Reshaping a minibinder against glycerol dehydratase

The surface this binder covers on glycerol dehydratase from Vagococcus carniphilus is made mostly of loops, with the end of a helix and some strand residues alongside. It mixes hydrophobic side chains and lysines with exposed glycine backbone. The binder is a helical protein of 84 residues. No experiment stands behind the structures or outcomes described here; all are predictions.

Target sequence: MRVMVDLFVKPVIMFSYTKEVNQEIIQPILNGLEEEGIPFLLEEKEIMNINAEAYVGAVASSLQVGICCDEEMIVIHHKNLKEDEPYMMLTRYQTRPKEQLKNFGANAARLVKGIPFKVIE

Starting binder: QDDDDEDVRLSPSQSESQKFANPEILESIFEALEKYIRWLEQELQRLESSGDGEENEERIEKLERRLAEFKEYRRDLLRRLRQQ

Folding the sequences together gives this model.
Amino acid sequence: MRVMVDLFVKPVIMFSYTKEVNQEIIQPILNGLEEEGIPFLLEEKEIMNINAEAYVGAVASSLQVGICCDEEMIVIHHKNLKEDEPYMMLTRYQTRPKEQLKNFGANAARLVKGIPFKVIE
Amino acid sequence: QDDDDEDVRLSPSQSESQKFANPEILESIFEALEKYIRWLEQELQRLESSGDGEENEERIEKLERRLAEFKEYRRDLLRRLRQQ
């Protein structure tokens, strides 16, 4: 009877952010993830290196994908990549159109699904 | 002015038709798909056995559609892995 111990842990993409991040700006990114149907866990953290933190999240994630952002950029990372070479990144993301941000979030989910990415334009 | 060093950057190996065609990443994607599919199957079983069938019917239908969708992703990924 070990069902209660290791069952029903919901697989999630790990999504960490610094306290300086504007929550309203990342909402479109979250909407992209939700629209694609992949669950995620948001966590505010003190982050010294966003590539490294996204990588830590990817390793911790049973879906093997981590997202991390600060005020300047957002990265999507994968467990099987080099820590300092994230899968995808978007600089100066807080000034970009909401549709672009939504597609970026969708692409993290699509990395889990193994399907083609949406264009970031 | 838009010489795109500030644009979206993909991993160096992501250039052509498949955006992340590294074999090691594809196998990891398959493993993640399996975990999510298994969780969906367990969640469906939980909802179906809860005795609240009327209240859970829409949630069950939504999860069933998602499960079918993700099984298609898994099937397509297996095809790609076999083509190596």

The binder lays its third and fourth helices across the target loops around P11, G37, L63 and G114, while its first helix and the following loop reach toward the target strand around M89. Each design is made from the running best, initially the starting binder, and compared with it.

In the prediction, V8S with Q42E renders the binder about as sticky toward the target as before. Binder V8, in the first helix, rests against target M88, L90 and I120, and the small, polar serine gives that up. In the third helix, binder Q42 lies against target L7 and F8, whereas glutamate only grazes F8. Binder L10 also leaves target M88, so this hydrophobic patch seems to contribute little. Neither replacement is kept.

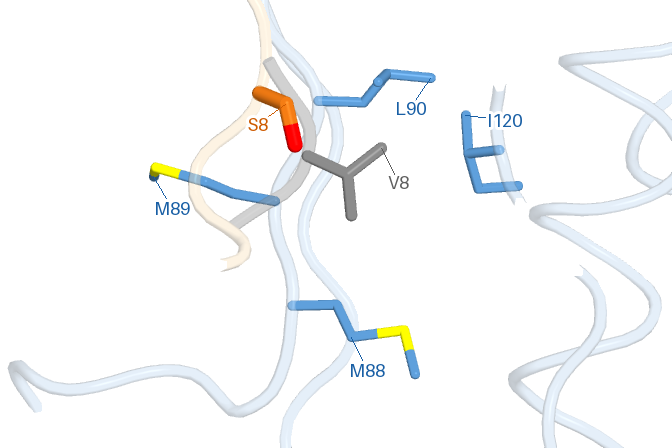
V8S near target M88, L90 and I120, with the old side chain gray, the new one orange and target residues blue. The close-ups each come from a single predicted structure, whose polar contacts are dashed; the description keeps to bonds found in a majority of the models.

The model suggests that Y73W leaves affinity for the target lower than before. Binder Y73, in the fourth helix, sits against target K113 and I115. With tryptophan the complex has no reliable placement, so there are no new contacts to read, though the larger ring may be too bulky here. The running best stands.

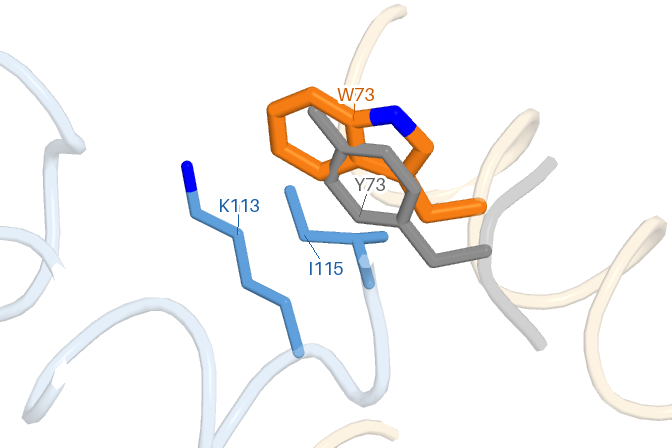
Y73W beside target K113 and I115.

As a variant of the running best, Y73H is predicted to be a stronger binder. Histidine meets the same target residues, K113 and I115, with a smaller ring. Elsewhere, binder F20 gains target P116 and binder I25 gains target H78 and Y87, while binder S28 loses its hydrogen bond to target Q64 and binder I29 leaves target G114. Taking the tryptophan result into account, I infer that a compact ring lets the binder settle better. This becomes the running best.

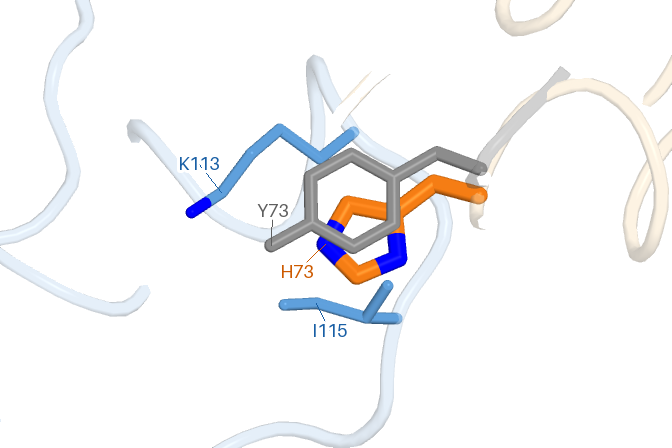
Y73H beside target K113 and I115.

Computed affinity following S28P and E69D turns out lower. Binder S28, in the third helix, hydrogen bonds to target N80; proline still touches N80 but cannot make that bond, and tends to distort helices. In the fourth helix, binder E69 brushes target K113, and the shorter aspartate has no lasting contact. Binder D7 gains a salt bridge to target R96, while binder F70 leaves target G37. Proline is my suspect, but the replacements are not separated, and both are dropped.

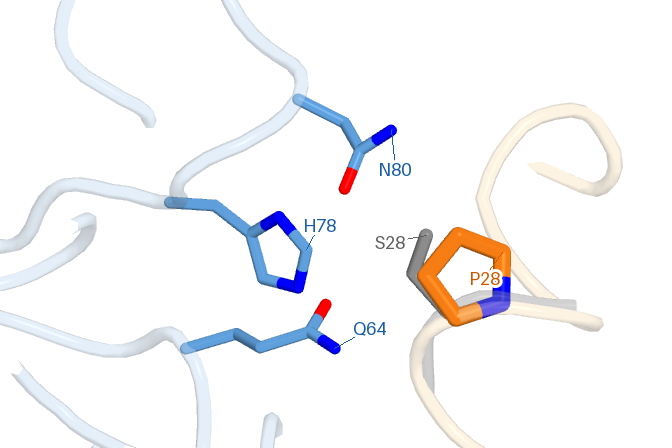
S28P with target Q64, H78 and N80.

A32R renders the modelled binder far less sticky toward the target. Binder A32, in the third helix, tucks against target L63. Arginine keeps L63 and adds hydrogen bonds to target Q64 and the backbone of target V112, but the binder shifts and its I25 loses target H78 and Y87. Despite new contacts elsewhere, including binder W39 on target F8, the likely reading is that a long side chain disturbs a close fit. Alanine stays.

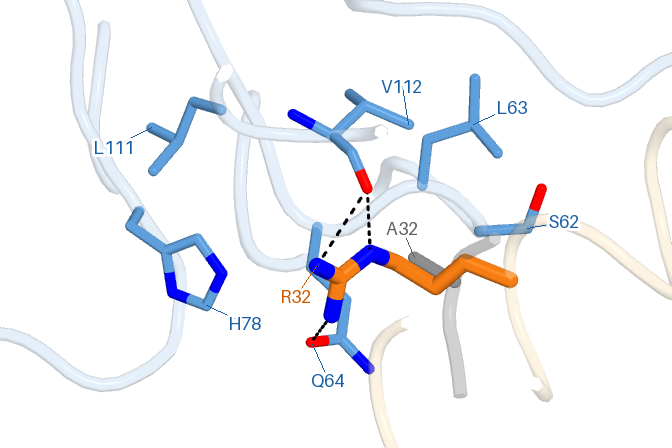
A32R among target L63, Q64, H78 and V112.

The model suggests that I25R with R66N leaves affinity far lower than before. Binder I25, in the third helix, lies on the rings of target H78 and Y87, where arginine finds no stable contact. In the fourth helix, binder 66 trades packing on target G37 for a hydrogen bond to its backbone. The binder moves, gaining a salt bridge from its E69 to target K113 but losing contacts made by its F20, L33 and F70. Putting a charge in place of a hydrophobic anchor is a plausible cause, though asparagine may share the blame. Neither is kept.

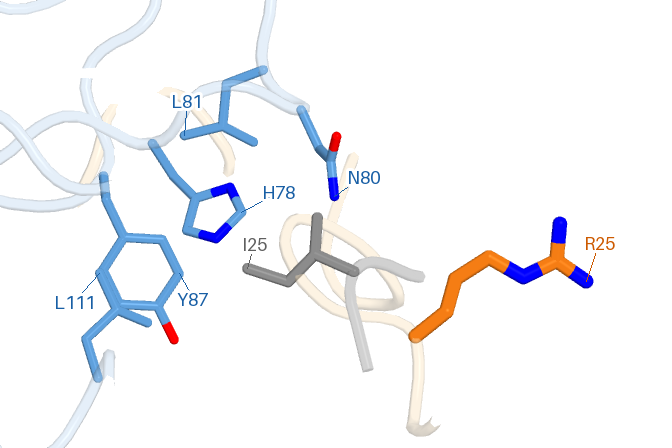
I25R near target H78, L81 and Y87.

F70M is expected to bind more strongly than the running best. Binder F70, in the fourth helix, touches target G37, I38 and K113, while methionine keeps only K113. Losing contacts does not explain a gain; perhaps the flexible chain fits along the lysine's hydrocarbon stem more comfortably than a rigid ring. This is the new running best.

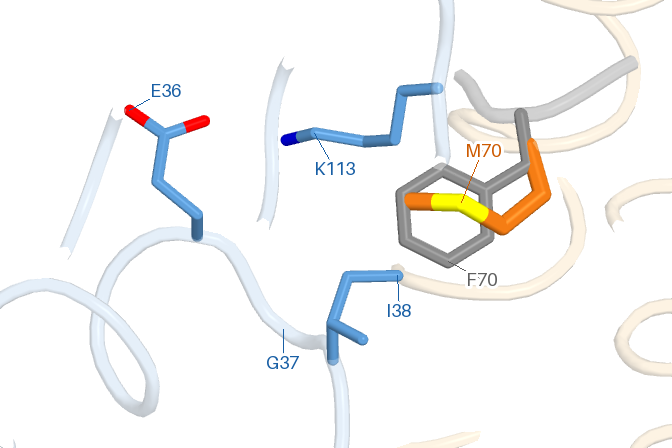
F70M with target G37, I38 and K113.

Predicted affinity following Q42L and L77M comes out lower. Leucine at binder 42 meets target F8, as glutamine does. In the fourth helix, methionine at binder 77 reaches target G114, where leucine has no persistent contact at this stage. Binder R59 also comes close to target K10, and repulsion between these positive charges may contribute. The loss cannot be assigned to either replacement, and both are discarded.

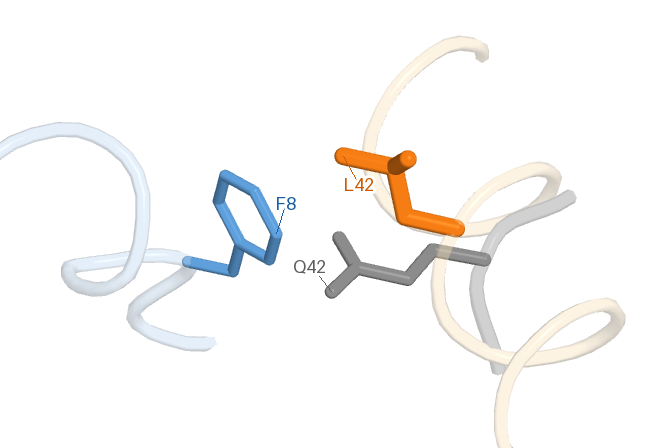
Q42L beside target F8.

In the prediction, E24R with R66H makes the binder stickier toward the target. Binder E24, in the third helix, just brushes target N80, and arginine has no settled partner. Histidine at binder 66 keeps the packing on target G37 and adds a hydrogen bond to its backbone, which glycine leaves accessible. Binder Y36 gives up its own bond to that backbone and gains target L63. Histidine offers the more visible explanation, but it is not tested alone. Both replacements enter the running best.

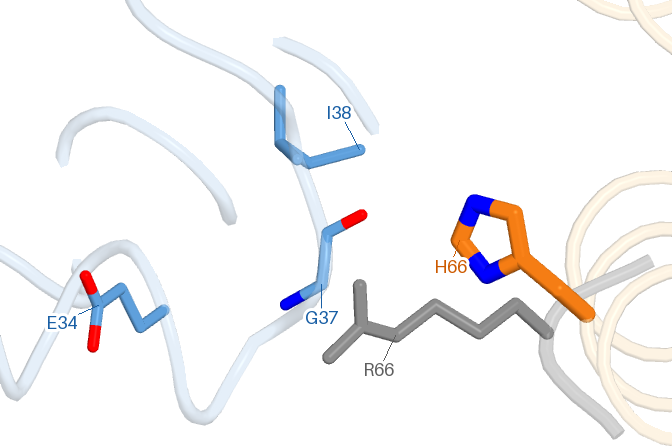
R66H with target E34, G37 and I38.

The model suggests that Y36K leaves affinity far lower. Binder Y36, midway along the third helix, nestles among target P11, I38, P39 and L63. With lysine, no trustworthy arrangement of the complex emerges. A broad ring suits these prolines and aliphatic side chains, and a thin, charged chain probably cannot stand in for it. Tyrosine is retained.

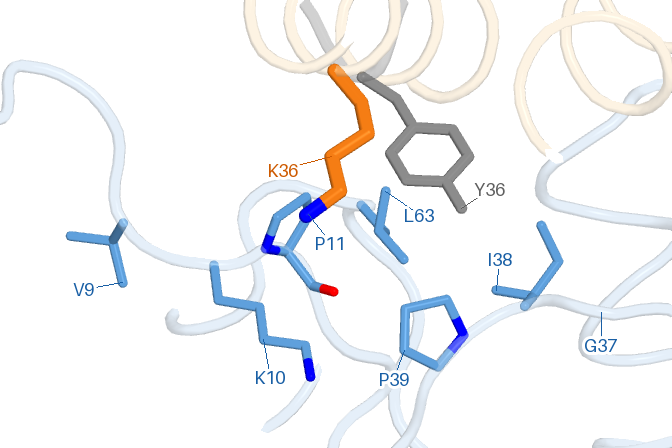
Y36K laid onto the earlier design's pose, near target P11, I38, P39 and L63.

As a variant of the running best, E6L is predicted to be about equally effective. Binder E6, in the first helix, forms a salt bridge with target R92 in the starting design but by now has no regular contact. Leucine merely skims R92, so little seems to be lost or gained. It is not carried forward.

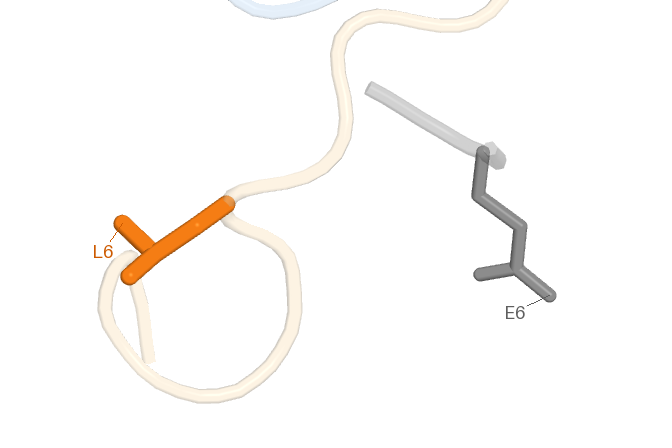
E6L, with the old binder laid onto the new pose and no target residue close enough to draw.

Computed affinity following H66N and M70A turns out lower. Asparagine at binder 66 only grazes target G37, losing the histidine's hydrogen bond, and alanine at binder 70 no longer holds target K113. Binder Y36 regains its bond to G37 but leaves target P11 and L63. Both shorter side chains may loosen the fourth helix's hold, in unknown shares. The running best is unchanged.

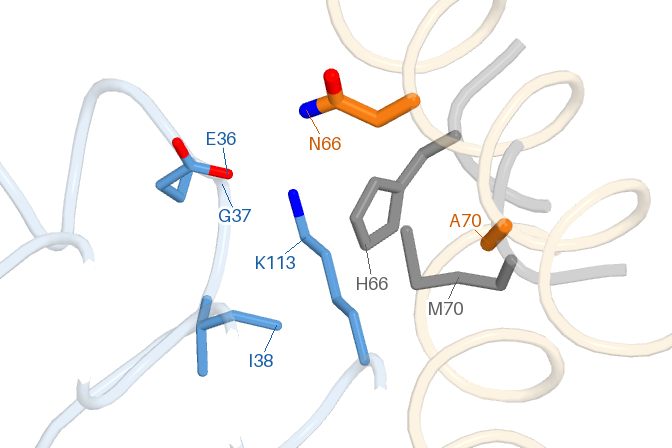
H66N and M70A near target G37, I38 and K113.

D4V renders the modelled binder no more or less sticky. Neither aspartate nor valine at this position in the binder's first helix engages the target steadily, which probably explains why removing the charge matters so little. Aspartate stays.

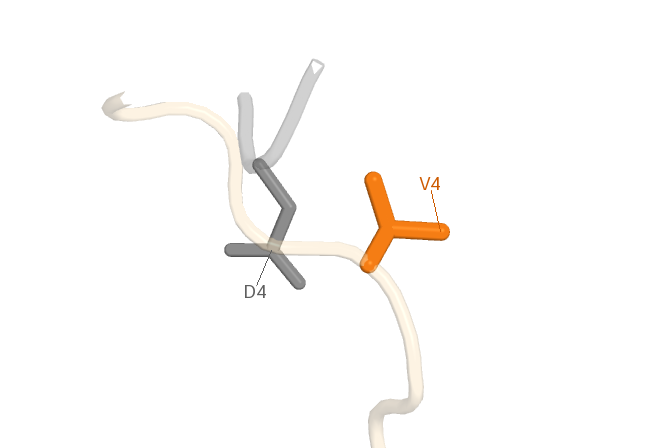
D4V, with the old binder laid onto the new pose and no target residue within drawing range.

The model suggests that D2P leaves affinity about where it was. Binder 2 lies in the loop at the start of the chain, without lasting target contact before or after, and proline has no helix to interrupt there. The replacement is not adopted.

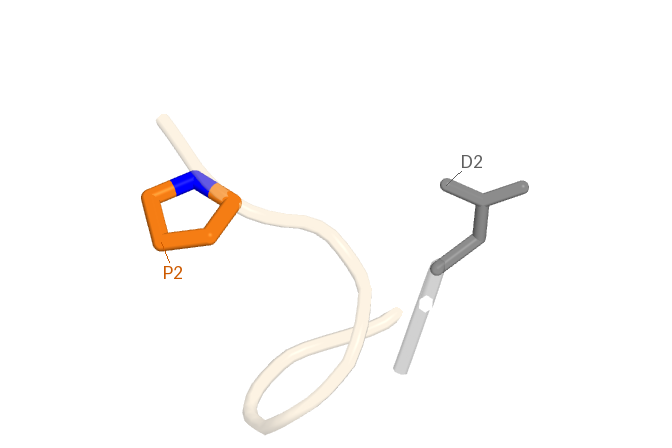
D2P, with the old binder laid onto the new pose and no target residue near enough to show.

R38Q is expected to bind about as well as the running best. Binder 38 belongs to the third helix, but neither arginine nor glutamine holds on to the target, so its positive charge appears dispensable. Arginine remains.

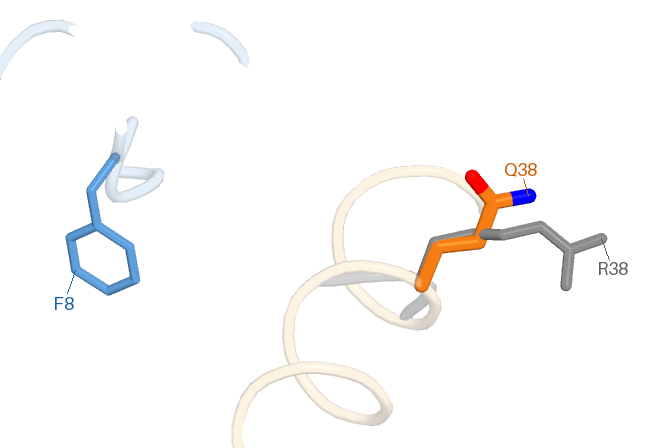
R38Q with target F8.

Predicted affinity following F20I is essentially unchanged. Binder F20, in the loop before the third helix, lies against target G114, I115, P116 and F117. Isoleucine keeps G114 and F117 and exchanges the others for target L111. This patch apparently accepts either an aromatic or a branched hydrophobic side chain. The running best keeps phenylalanine.

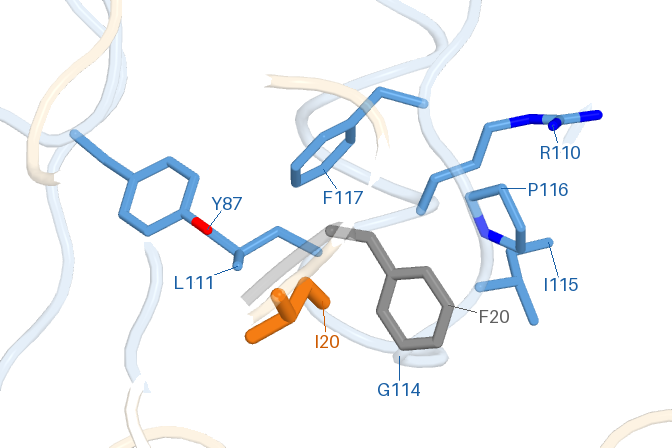
F20I among target L111, G114, I115, P116 and F117.

In the prediction, R9V leaves the binder about as sticky as before. Binder R9, in the loop after the first helix, makes only glancing contact with target M89. Valine brushes target M89, L90 and R96, and the pose shifts, but such light touches seem to add nothing. It is not kept.

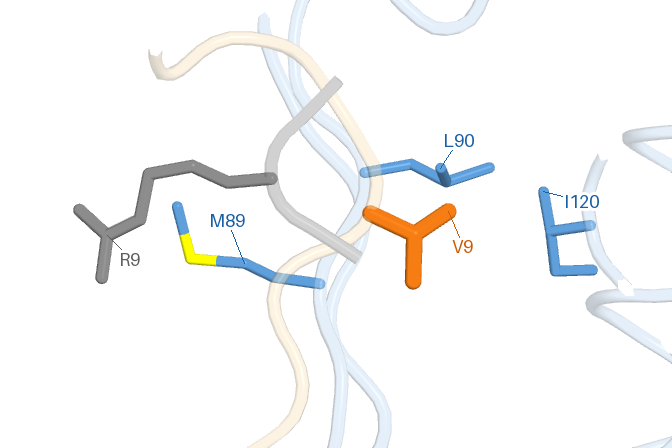
R9V near target M89, L90 and I120.

The model suggests that R9I leaves affinity roughly where it was. Isoleucine turns the arginine's faint contact into packing on target M89 and a hydrogen bond between their backbones. Branched side chains suit such strand-like pairing, yet the added contacts bring no evident benefit. Arginine stays.

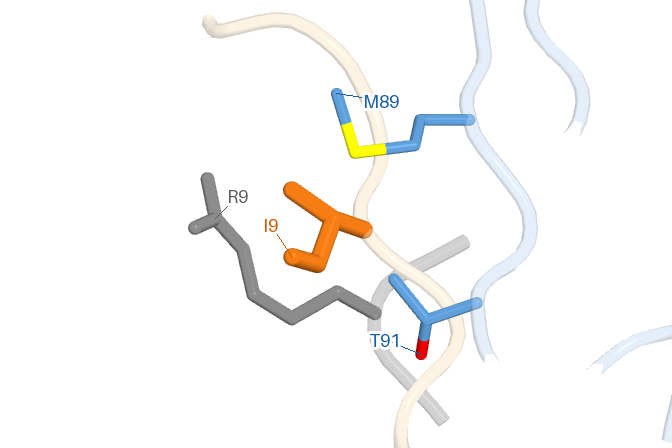
R9I beside target M89 and T91.

The best design overall carries E24R, R66H, F70M and Y73H. It is predicted to bind far better than the starting binder, and its interface is modelled with confidence.

Final binder: QDDDDEDVRLSPSQSESQKFANPRILESIFEALEKYIRWLEQELQRLESSGDGEENEERIEKLERHLAEMKEHRRDLLRRLRQQ

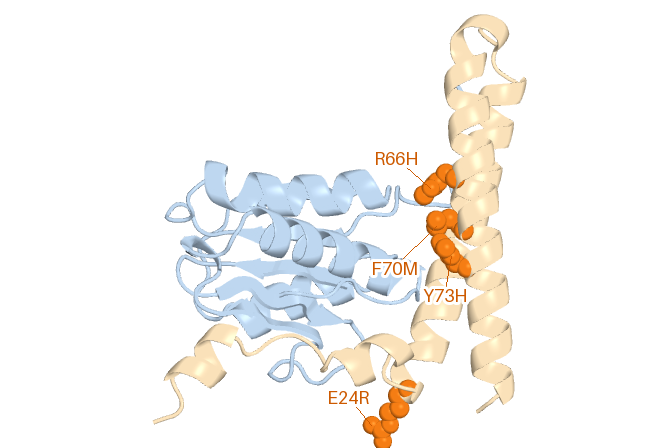
The whole final complex, with the target pale blue, the binder pale orange and side chains that differ from the start as orange spheres.

On this target, the predictions favor a close fit from the binder's third helix. That means the aromatic Y36 among target P11, I38, P39 and L63, the small A32 against target L63 and Q64, and the hydrophobic I25 on target H78, L81 and Y87. Binder S28 adds hydrogen bonds to target Q64 and N80, although the evidence for positions 25 and 28 comes from paired replacements. Binder W39 covers target K10 and P11 but is never varied. In the preceding loop, binder 20 can be phenylalanine or isoleucine against target F117.

Along the fourth helix, the predictions favor moderate size: histidine at binder 73 against target K113 and I115, methionine at binder 70 on target K113 and, less certainly, histidine at binder 66 bonding to the backbone of target G37. Binder R80, also never varied, bonds to the backbone of target G114.

They argue against long, charged side chains at binder 32 and 36, and probably 25, against tryptophan at 73 and, tentatively, against proline at 28 or shortening 66 and 70 together. The replacements tried near the binder's N-terminus and at its position 38 change little, and extra contacts appear to help only when the central fit is preserved.